# Side-chain edits in a minibinder against a GrpB family protein

A helical glutamate stands out on the target, a GrpB family protein: the starting binder surrounds it with positive, negative and hydrophobic side chains. The rest of the site spans helices, strands and a proline-containing loop.

Target sequence: MITDEDEIKRLGRLYPIILSDYNPAWPEIYAAEKKHIEDVLGAGNIAGITHIGSTSIKGMTAKPTIDILIEVRDGLEDERIIAALTGIGYGYDPQPQNPPPHMMFMKGYGEEGFEGQAYHIHVRYEGDWDELYFREYLSMHPKAAEEYADLKHRLKESYEFNREAYTKGKTEFVRITIKKAREEIKKIPL

Starting 66-residue minibinder: MTKLEQVRQAKEEVVEAYIKDLEEKGLLEAYKEKLTFMIYIGILPMPPYEDLLLAEKEAEEEEAKQ

Computed backbone of the complex, before any changes:
């Protein structure tokens, strides 16, 4: 059950690594989804909501997934978050090893592969999150962004149908980049 | 155990903890038909699992030098 090799192989073909040139519509797609989220959660319950990941970096080659960081205020009950986001089409994914409140949400995955626009929601309490530094650094450093894009293309060439190997291949770059970002950007602007 | 074996065991423990948490929340039966999908799509981009992927790559490279 834990690692069904035939099912993993099937999923690799169903959800291959897709890389797209930067799509100038991504900011508008994010903004529309941000409004839906604010409408169902209540803007007063949100300390911050941010477009993260490669689709948030102008000009960046990316998997066409809109990654959204939602920082909820203390006191917003988990059940309310789950009900609100599942109510606008998200699948709830409890993540016990992530920071509190230990939850993610996903939308855009159908039985026959990707179905419409893919979204990942990362729910956190307010914090000094790595994802913010990563985005800011690559936005400020076009050469680093180009290196990341080149790396992703090489990894797709080798691992188009193996998401784990693709992820394994890029993780060192990501960790090094976050470390550089935190050294350069003493504190993410509020 | 070798370093590589330790890392691979830790990867399995992450997946086992995820499944145990679903069970404790009463979600395991509802998720069981899509469990491998949730692991494949949901766990792989998680920082704790990504750190284990990096550790695994490093351990594989070290053994290849043998």
């Amino acid at each position: 059950m834990i690692t069904d090799e035939d099912e993993i192989k099937r999923l690799g073909r169903l959800y291959p690594i897709i890389l797209s040139d930067y799509n100038p519509a991504w900011p508008e797609i994010y903004a529309a989804e941000k409004k839906h989220i604010e409408d169902v959660l209540g803007a007063g319950n949100i300390a911050g909501i941010t477009h993260i990941g490669s689709t948030s970096i102008k000009g960046m080659t990316a998997k066409p997934t809109i990654d959204i960081l939602i920082e909820v205020r203390d006191g917003l009950e988990d059940e309310r978050i789950i009900a609100a986001l599942t109510g606008i089409g998200y699948g709830y994914d409890p993540q016990p090893q992530n920071p509190p409140p230990h939850m993610m949400f996903m939308k855009g995955y159908g039985e026959e592969g990707f179905e419409g626009q893919a979204y990942h929601i990362h729910v956190r309490y307010e914090g000094d999150w790595d994802e913010l530094y990563f985005r800011e650094y690559l936005s400020m450093h076009p050469k680093a962004a180009e290196e990341y894009a080149d790396l992703k293309h090489r990894l797709k060439e080798s691992y188009e149908f193996n998401r784990e190997a693709y992820t394994k291949g890029k993780t060192e770059f990501v960790r090094i980049t976050i470390k550089k970002a935190r050294e350069e950007i003493k504190k993410i602007p509020l | 155990m070798t370093k590589l074996e330790q890392v691979r065991q830790a990867k399995e423990e992450v997946v086992e903890a995820y499944i145990k948490d679903l069970e404790e929340k009463g979600l395991l039966e509802a998720y069981k038909e899509k469990l491998t999908f949730m692991i494949y799509i949901g766990i792989l981009p998680m920082p704790p699992y990504e750190d284990l992927l990096l550790a695994e790559k490093e351990a594989e490279e070290e053994e290849a030098k043998q």

All structures and effects here are predicted by a model rather than measured, and real binding may differ. Every edit is in the binder, and each mutant is made from and compared with the running best, initially the starting design.

## 1. K11E, L54F, K57Y

Binder Lys11 forms a salt bridge with target Glu164, while Leu54 and Lys57 rest on target Glu172 and Lys168, respectively. The mutant is predicted to diminish binding sharply. No reliable pose emerges. Glu11 probably repels its former partner, although the new aromatic rings may share the blame.

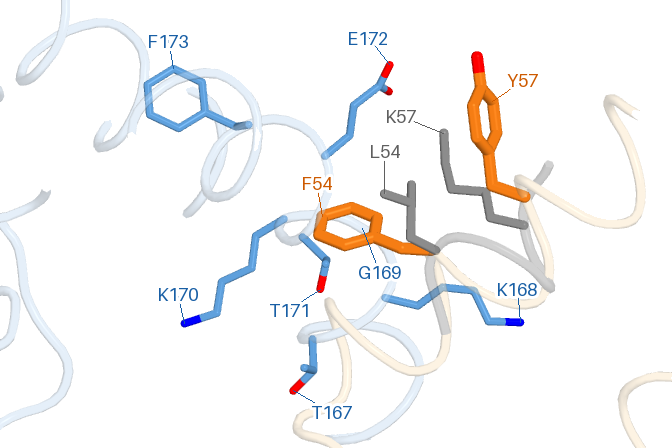
L54F and K57Y overlaid on the earlier pose near target Lys168 and Glu172, with old side chains gray, new ones orange and target residues blue. These views use one predicted model apiece and draw its polar contacts as dashes; some don't hold up in repeat predictions, and the text doesn't count them.

## 2. F37L, I41G

In binder helix 3, Phe37 contacts target Leu11, Tyr15 and Tyr109, and Ile41 contacts target Tyr15, Met106, Tyr109 and Arg163. Computed binding goes down steeply. The pose shifts, Leu37 misses target Tyr109, and Gly41 only grazes target Arg163. The smaller residues likely leave this largely hydrophobic patch underfilled.

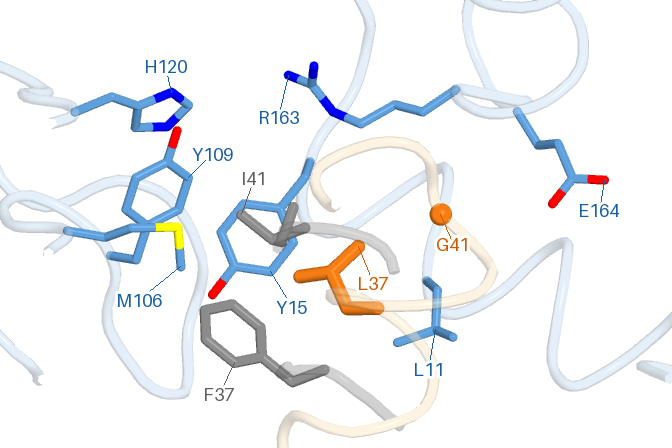
F37L and I41G beside target Leu11, Tyr15, Met106 and Tyr109.

## 3. E13L, L22Q

In binder helix 1, Glu13 has no stable target partner, and Leu22 lies against target Pro94. The pair is predicted to be strongly deleterious. The binder cannot be placed confidently, perhaps because a polar amide suits the proline ring less well than leucine does.

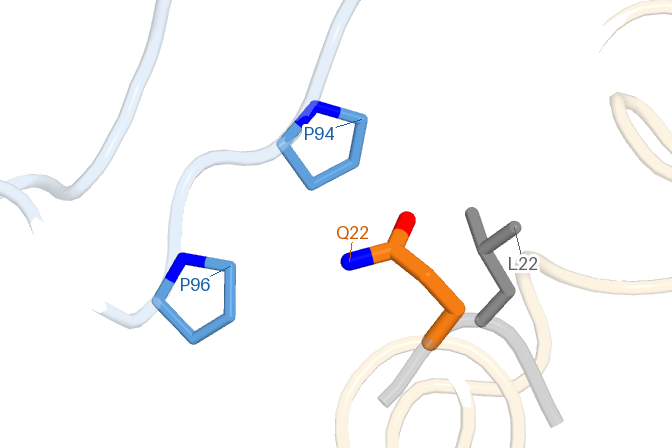
L22Q beside target Pro94 and Pro96.

## 4. L22F, L27S

Binder Leu22 covers target Pro94, and Leu27, in helix 2, meets target Tyr92. These edits are predicted to impair binding severely. With the pose uncertain, one possible explanation is that phenylalanine crowds the proline while serine is too short to reach the tyrosine.

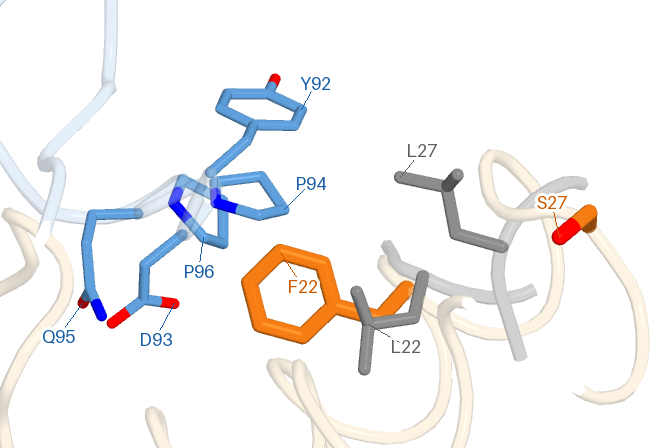
L22F and L27S overlaid on the earlier pose near target Tyr92 and Pro94.

## 5. K11L, I43T, K57E

Binder Lys11 pairs with target Glu164, Ile43 brushes target Gln95, and Lys57 lies along target Lys168. Computed binding goes down. In a shifted pose, Leu11 and Glu57 lack steady contacts, and Thr43 only skims target Glu164 and Thr167. The lost salt bridge plausibly contributes.

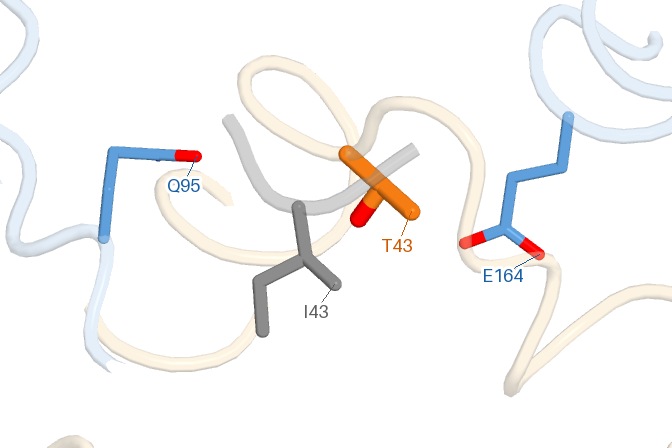
I43T near target Gln95 and Glu164.

## 6. M46L, D51E

Binder loop residue Met46 touches target Gln95, and Asp51, in helix 4, forms a salt bridge with target Arg175. The mutant is predicted to diminish binding greatly. It has no dependable pose, so contacts cannot explain why such conservative edits cost so much.

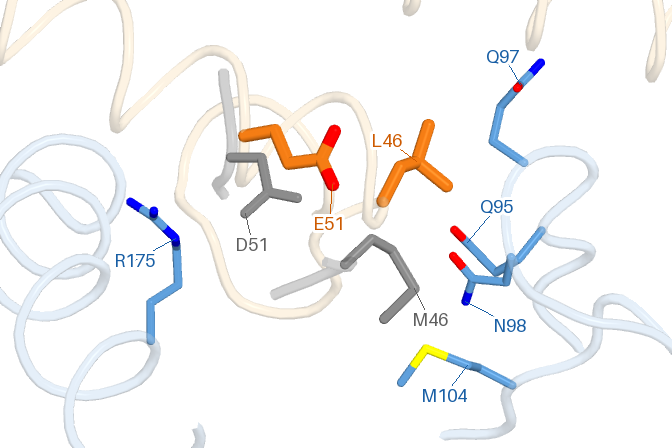
M46L and D51E near target Gln95 and Arg175.

## 7. D21F, L35F

Binder Asp21 sits against target Pro96, while loop residue Leu35 makes no lasting contact. The combination is predicted to be deleterious. Phe21 spreads over target Pro94 and Pro96, and Phe35 remains unengaged. The contacts do not explain this result, since the added packing looks favorable.

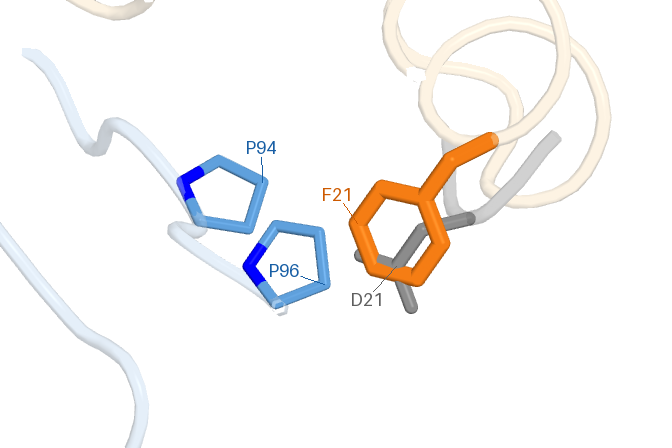
D21F beside target Pro94 and Pro96.

## 8. I43M, L44K, L53I

Binder Ile43 grazes target Gln95, Leu44 lies on target Arg163 and Glu164, and Leu53 meets target Glu164, Thr167 and Lys168. Computed binding goes down markedly, and no convincing pose remains. Lys44 may be repelled by the arginine, and β-branched Ile53 may fit its helix poorly.

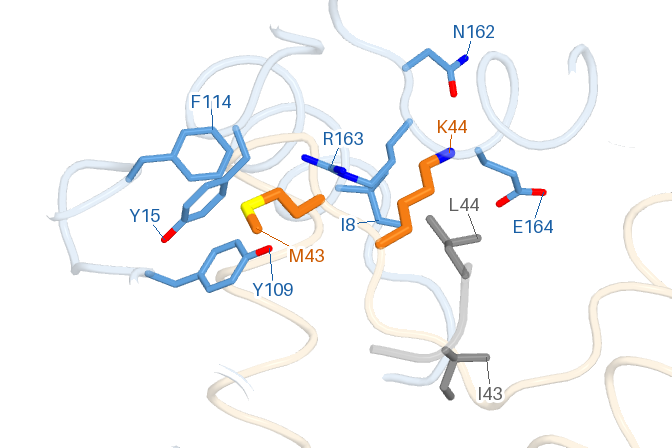
I43M and L44K overlaid on the earlier pose near target Arg163 and Glu164.

## 9. T36G, P45S

At opposite ends of binder helix 3, Thr36 touches target Glu7 and Leu11, and Pro45 has no steady partner. The mutant is predicted to improve binding and becomes the running best, carrying both edits forward. Gly36 only brushes target Ile2 and Leu11, while Ser45 reaches target Met104. Binder Phe37 trades target Leu11 for Arg163. The helix may settle more comfortably, but neither edit can be credited alone.

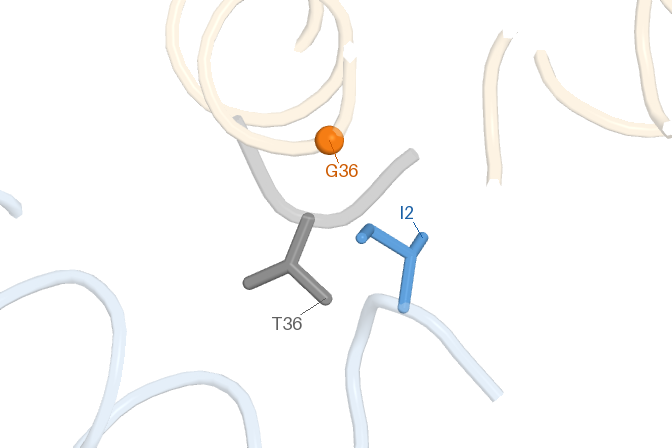
T36G near target Ile2, with the old binder overlaid on the new pose.

## 10. F37Q, G42S, L54V

Binder Phe37 now contacts target Tyr15, Tyr109 and Arg163, the Gly42 backbone hydrogen-bonds to target Gln95, and Leu54 touches target Glu172. The edits are predicted to impair binding greatly. Gln37 meets target Leu11 and Tyr15, Ser42 hydrogen-bonds to target Asp93, and Val54 moves to target Thr171 and Arg175. These contacts probably cannot replace the aromatic packing.

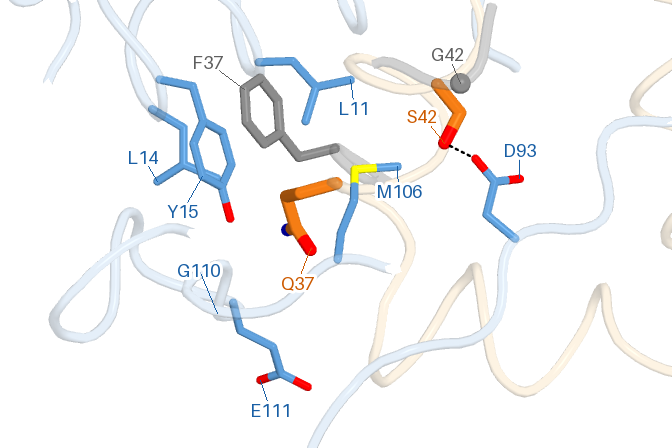
F37Q and G42S near target Leu11, Tyr15 and Asp93.

## 11. K11I, E60Q

Binder Lys11 and Glu60 form salt bridges with target Glu164 and Lys168, respectively. Neutralizing both is predicted to be highly deleterious. The model finds no trustworthy arrangement, suggesting that one or both charge pairs help position the binder.

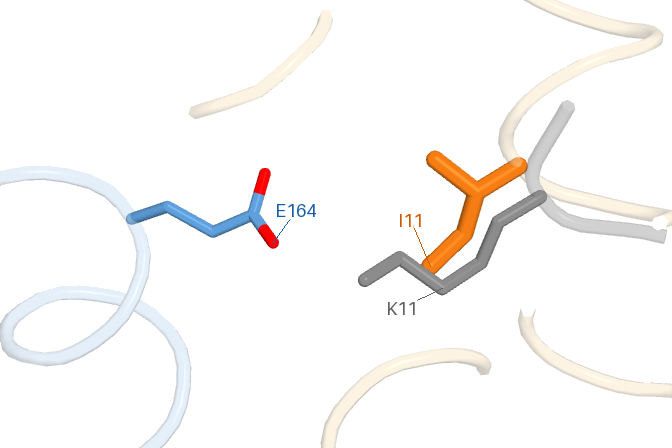
K11I overlaid on the earlier pose near target Glu164.

## 12. F37L, L44Y, S45F

Binder Phe37 rests on target Tyr15, Tyr109 and Arg163, Leu44 on target Arg163 and Glu164, and Ser45 on target Met104. Computed binding goes down sharply. Tyr44 adds target Thr167, and Phe45 adds target His120, His122 and a backbone hydrogen bond to Asn98. Leu37, however, reaches only target Leu11 and Tyr15. Losing that ring may outweigh the gains, or the added bulk may strain the fit.

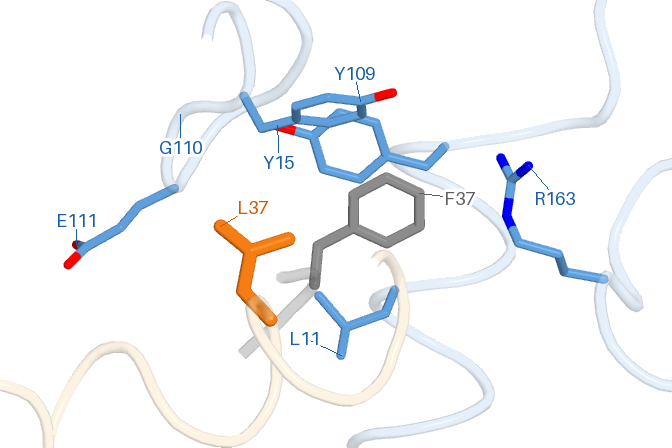
F37L beside target Leu11, Tyr15, Tyr109 and Arg163.

## 13. F37L, Y40L, E56R

Binder Phe37 contacts target Tyr15, Tyr109 and Arg163. Binder Tyr40 touches target Ile8, Leu11 and Arg163 and hydrogen-bonds to the Glu164 backbone, while binder Glu56 pairs with target Lys168 near Glu164. The mutant is predicted to diminish binding severely. Its placement is unresolved, plausibly because both rings are gone and arginine faces a lysine.

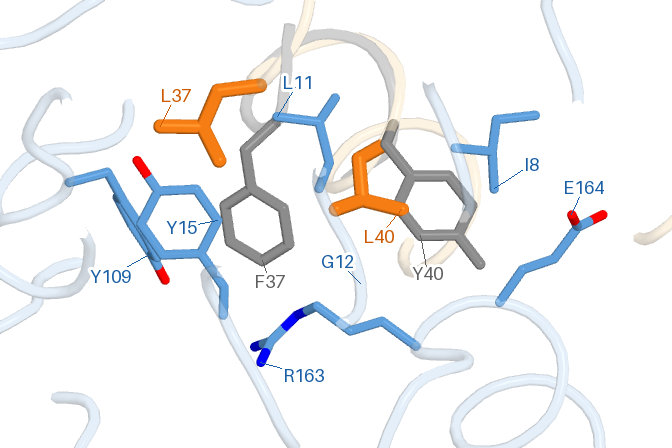
F37L and Y40L near target Ile8, Leu11, Tyr15 and Arg163.

## 14. K11E, E60A

These edits again concern the salt bridges from binder Lys11 to target Glu164 and from binder Glu60 to target Lys168. Together they are predicted to be strongly deleterious. No secure pose results, consistent with one attraction turning into repulsion and the other disappearing.

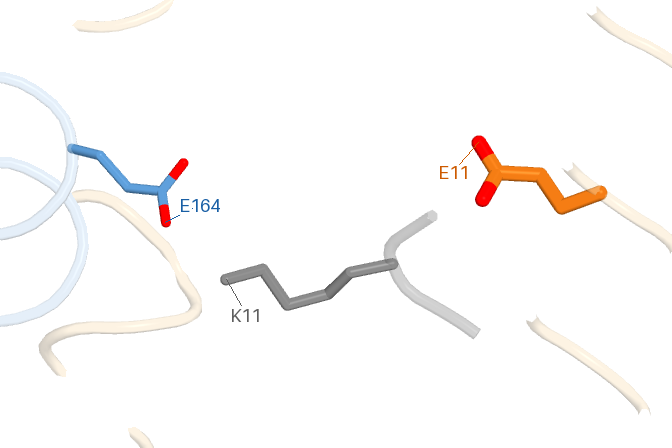
K11E overlaid on the earlier pose near target Glu164.

## 15. F37D, Y40K

Binder Phe37 and Tyr40 together cover target Ile8, Leu11, Tyr15, Tyr109 and Arg163. Replacing them with charged residues is predicted to impair binding substantially. Asp37 forms a salt bridge with target Arg10, and Lys40 with target Glu7, but each also approaches the other's like-charged partner. Such mixed electrostatics probably compensate poorly for lost aromatic packing.

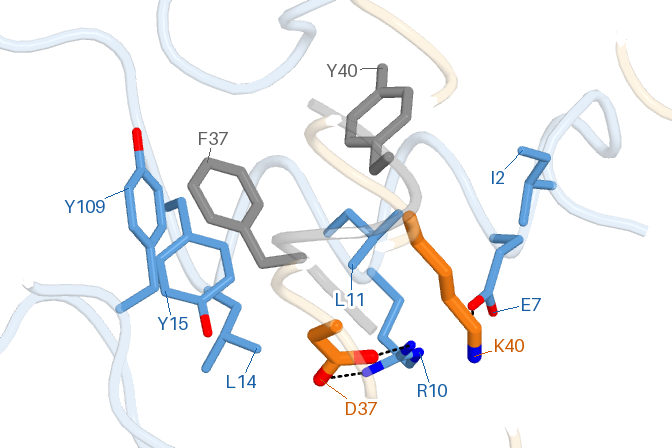
F37D and Y40K near target Glu7, Arg10, Leu11 and Tyr15.

## 16. L44T, K57N

Binder Leu44 lies on target Arg163 and Glu164, while Lys57 touches target Lys168 and pairs with target Glu172. The mutant is predicted to be roughly neutral and is not carried forward. Thr44 hydrogen-bonds to target Arg163 and touches Glu164 and Thr167. Binder Asn57 keeps target Lys168 but loses the salt bridge, so gains and losses may cancel.

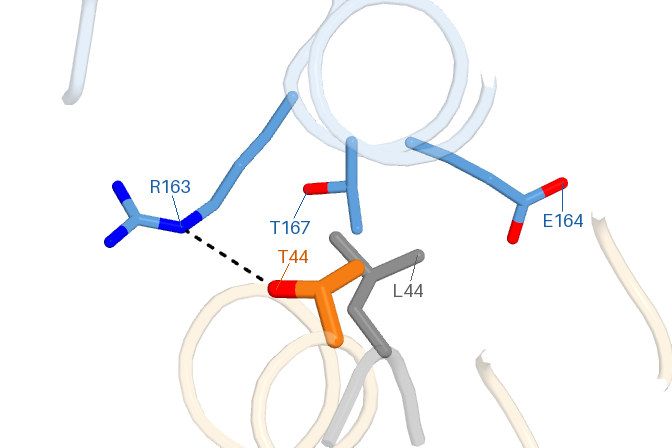
L44T beside target Arg163, Glu164 and Thr167.

## 17. I39Y, G42E, L44K

Along binder helix 3, Ile39 touches target Ile2, the Gly42 backbone hydrogen-bonds to target Gln95, and Leu44 meets target Arg163 and Glu164. Computed binding goes down steeply, leaving the pose in doubt. Repulsion is a possible cause, with Glu42 near target Asp93 and Lys44 near target Arg163.

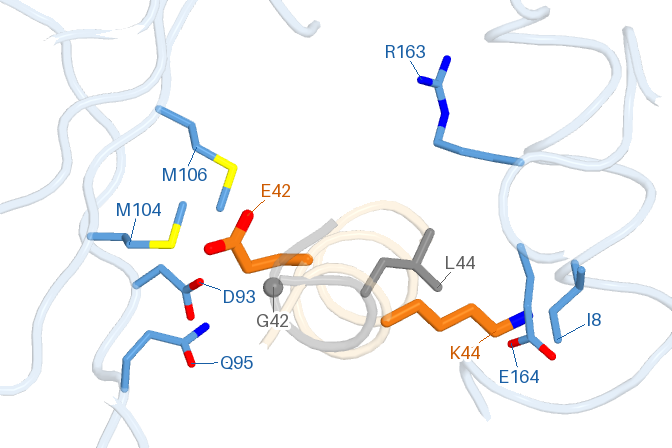
G42E and L44K overlaid on the earlier pose near target Asp93, Gln95 and Arg163.

## 18. K25R, L27Q, K34L

Binder Lys25 touches target Pro94, Leu27 meets target Tyr92 and Pro94, and loop residue Lys34 grazes target Glu111. The mutant is predicted to boost binding and becomes the running best. Arg25 moves to target Pro96, Gln27 hydrogen-bonds to target Tyr92 while retaining Pro94, and Leu34 lies along target Gly91, Tyr92 and Asp93. A closer fit to this strand and loop likely helps, though no single edit is isolated.

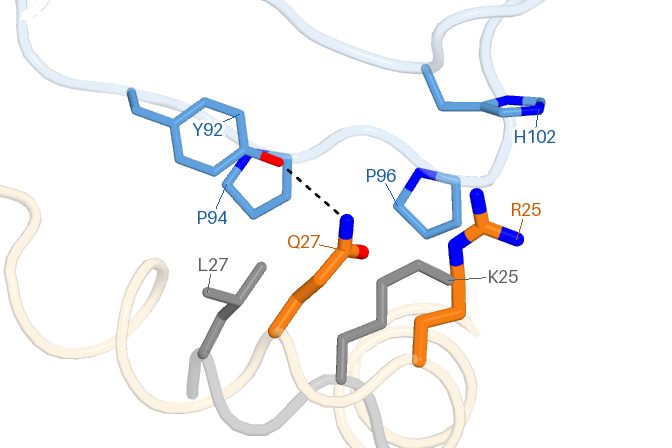
K25R and L27Q near target Tyr92, Pro94 and Pro96, with the old binder overlaid on the new pose.

## The overall best design

Mutant 18 is the overall best. It carries K25R, L27Q, K34L, T36G and P45S, which together are predicted to improve binding greatly over the start.

Final sequence: MTKLEQVRQAKEEVVEAYIKDLEERGQLEAYKELLGFMIYIGILSMPPYEDLLLAEKEAEEEEAKQ

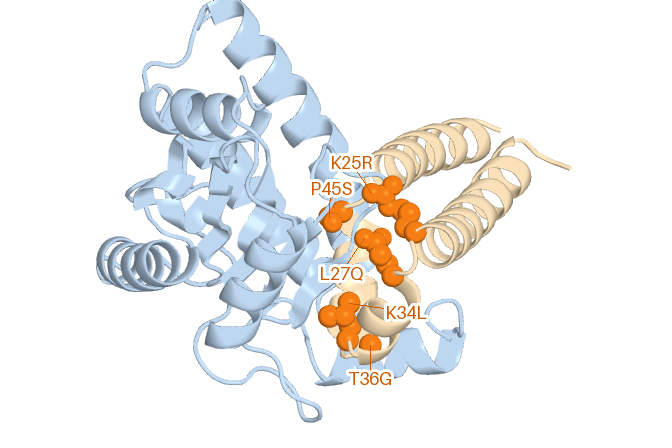
The final complex, with the target pale blue, the binder pale orange and side chains that differ from the start as orange spheres.

## What this target wants

Because edits always came in groups, preferences at single positions are inferences. The predictions favor a hydrophobic face on binder helix 3, with aromatic Phe37 and Tyr40 and nonpolar Met38 and Ile41 covering target Leu11, Tyr15, Met106, Tyr109 and Arg163. They also favor complementary charges: binder Lys11 against target Glu164, binder Glu56 and Glu60 against target Lys168, and binder Glu50 and Asp51 against target Arg175.

Along target Gly91 to Pro96, the favored design combines binder leucines at 22 and 34 and Arg25 with hydrogen bonds from Tyr18 and Gln27. Small residues appear to suit binder positions 36 and 45, and position 44 seems to accept leucine or threonine.

The predictions disfavor mutants that remove the helix 3 rings, replace binder Lys11 or Leu22, or put lysine at 44 beside target Arg163. Added bulk or new salt bridges are not expected to rescue binding once the central aromatic packing is lost.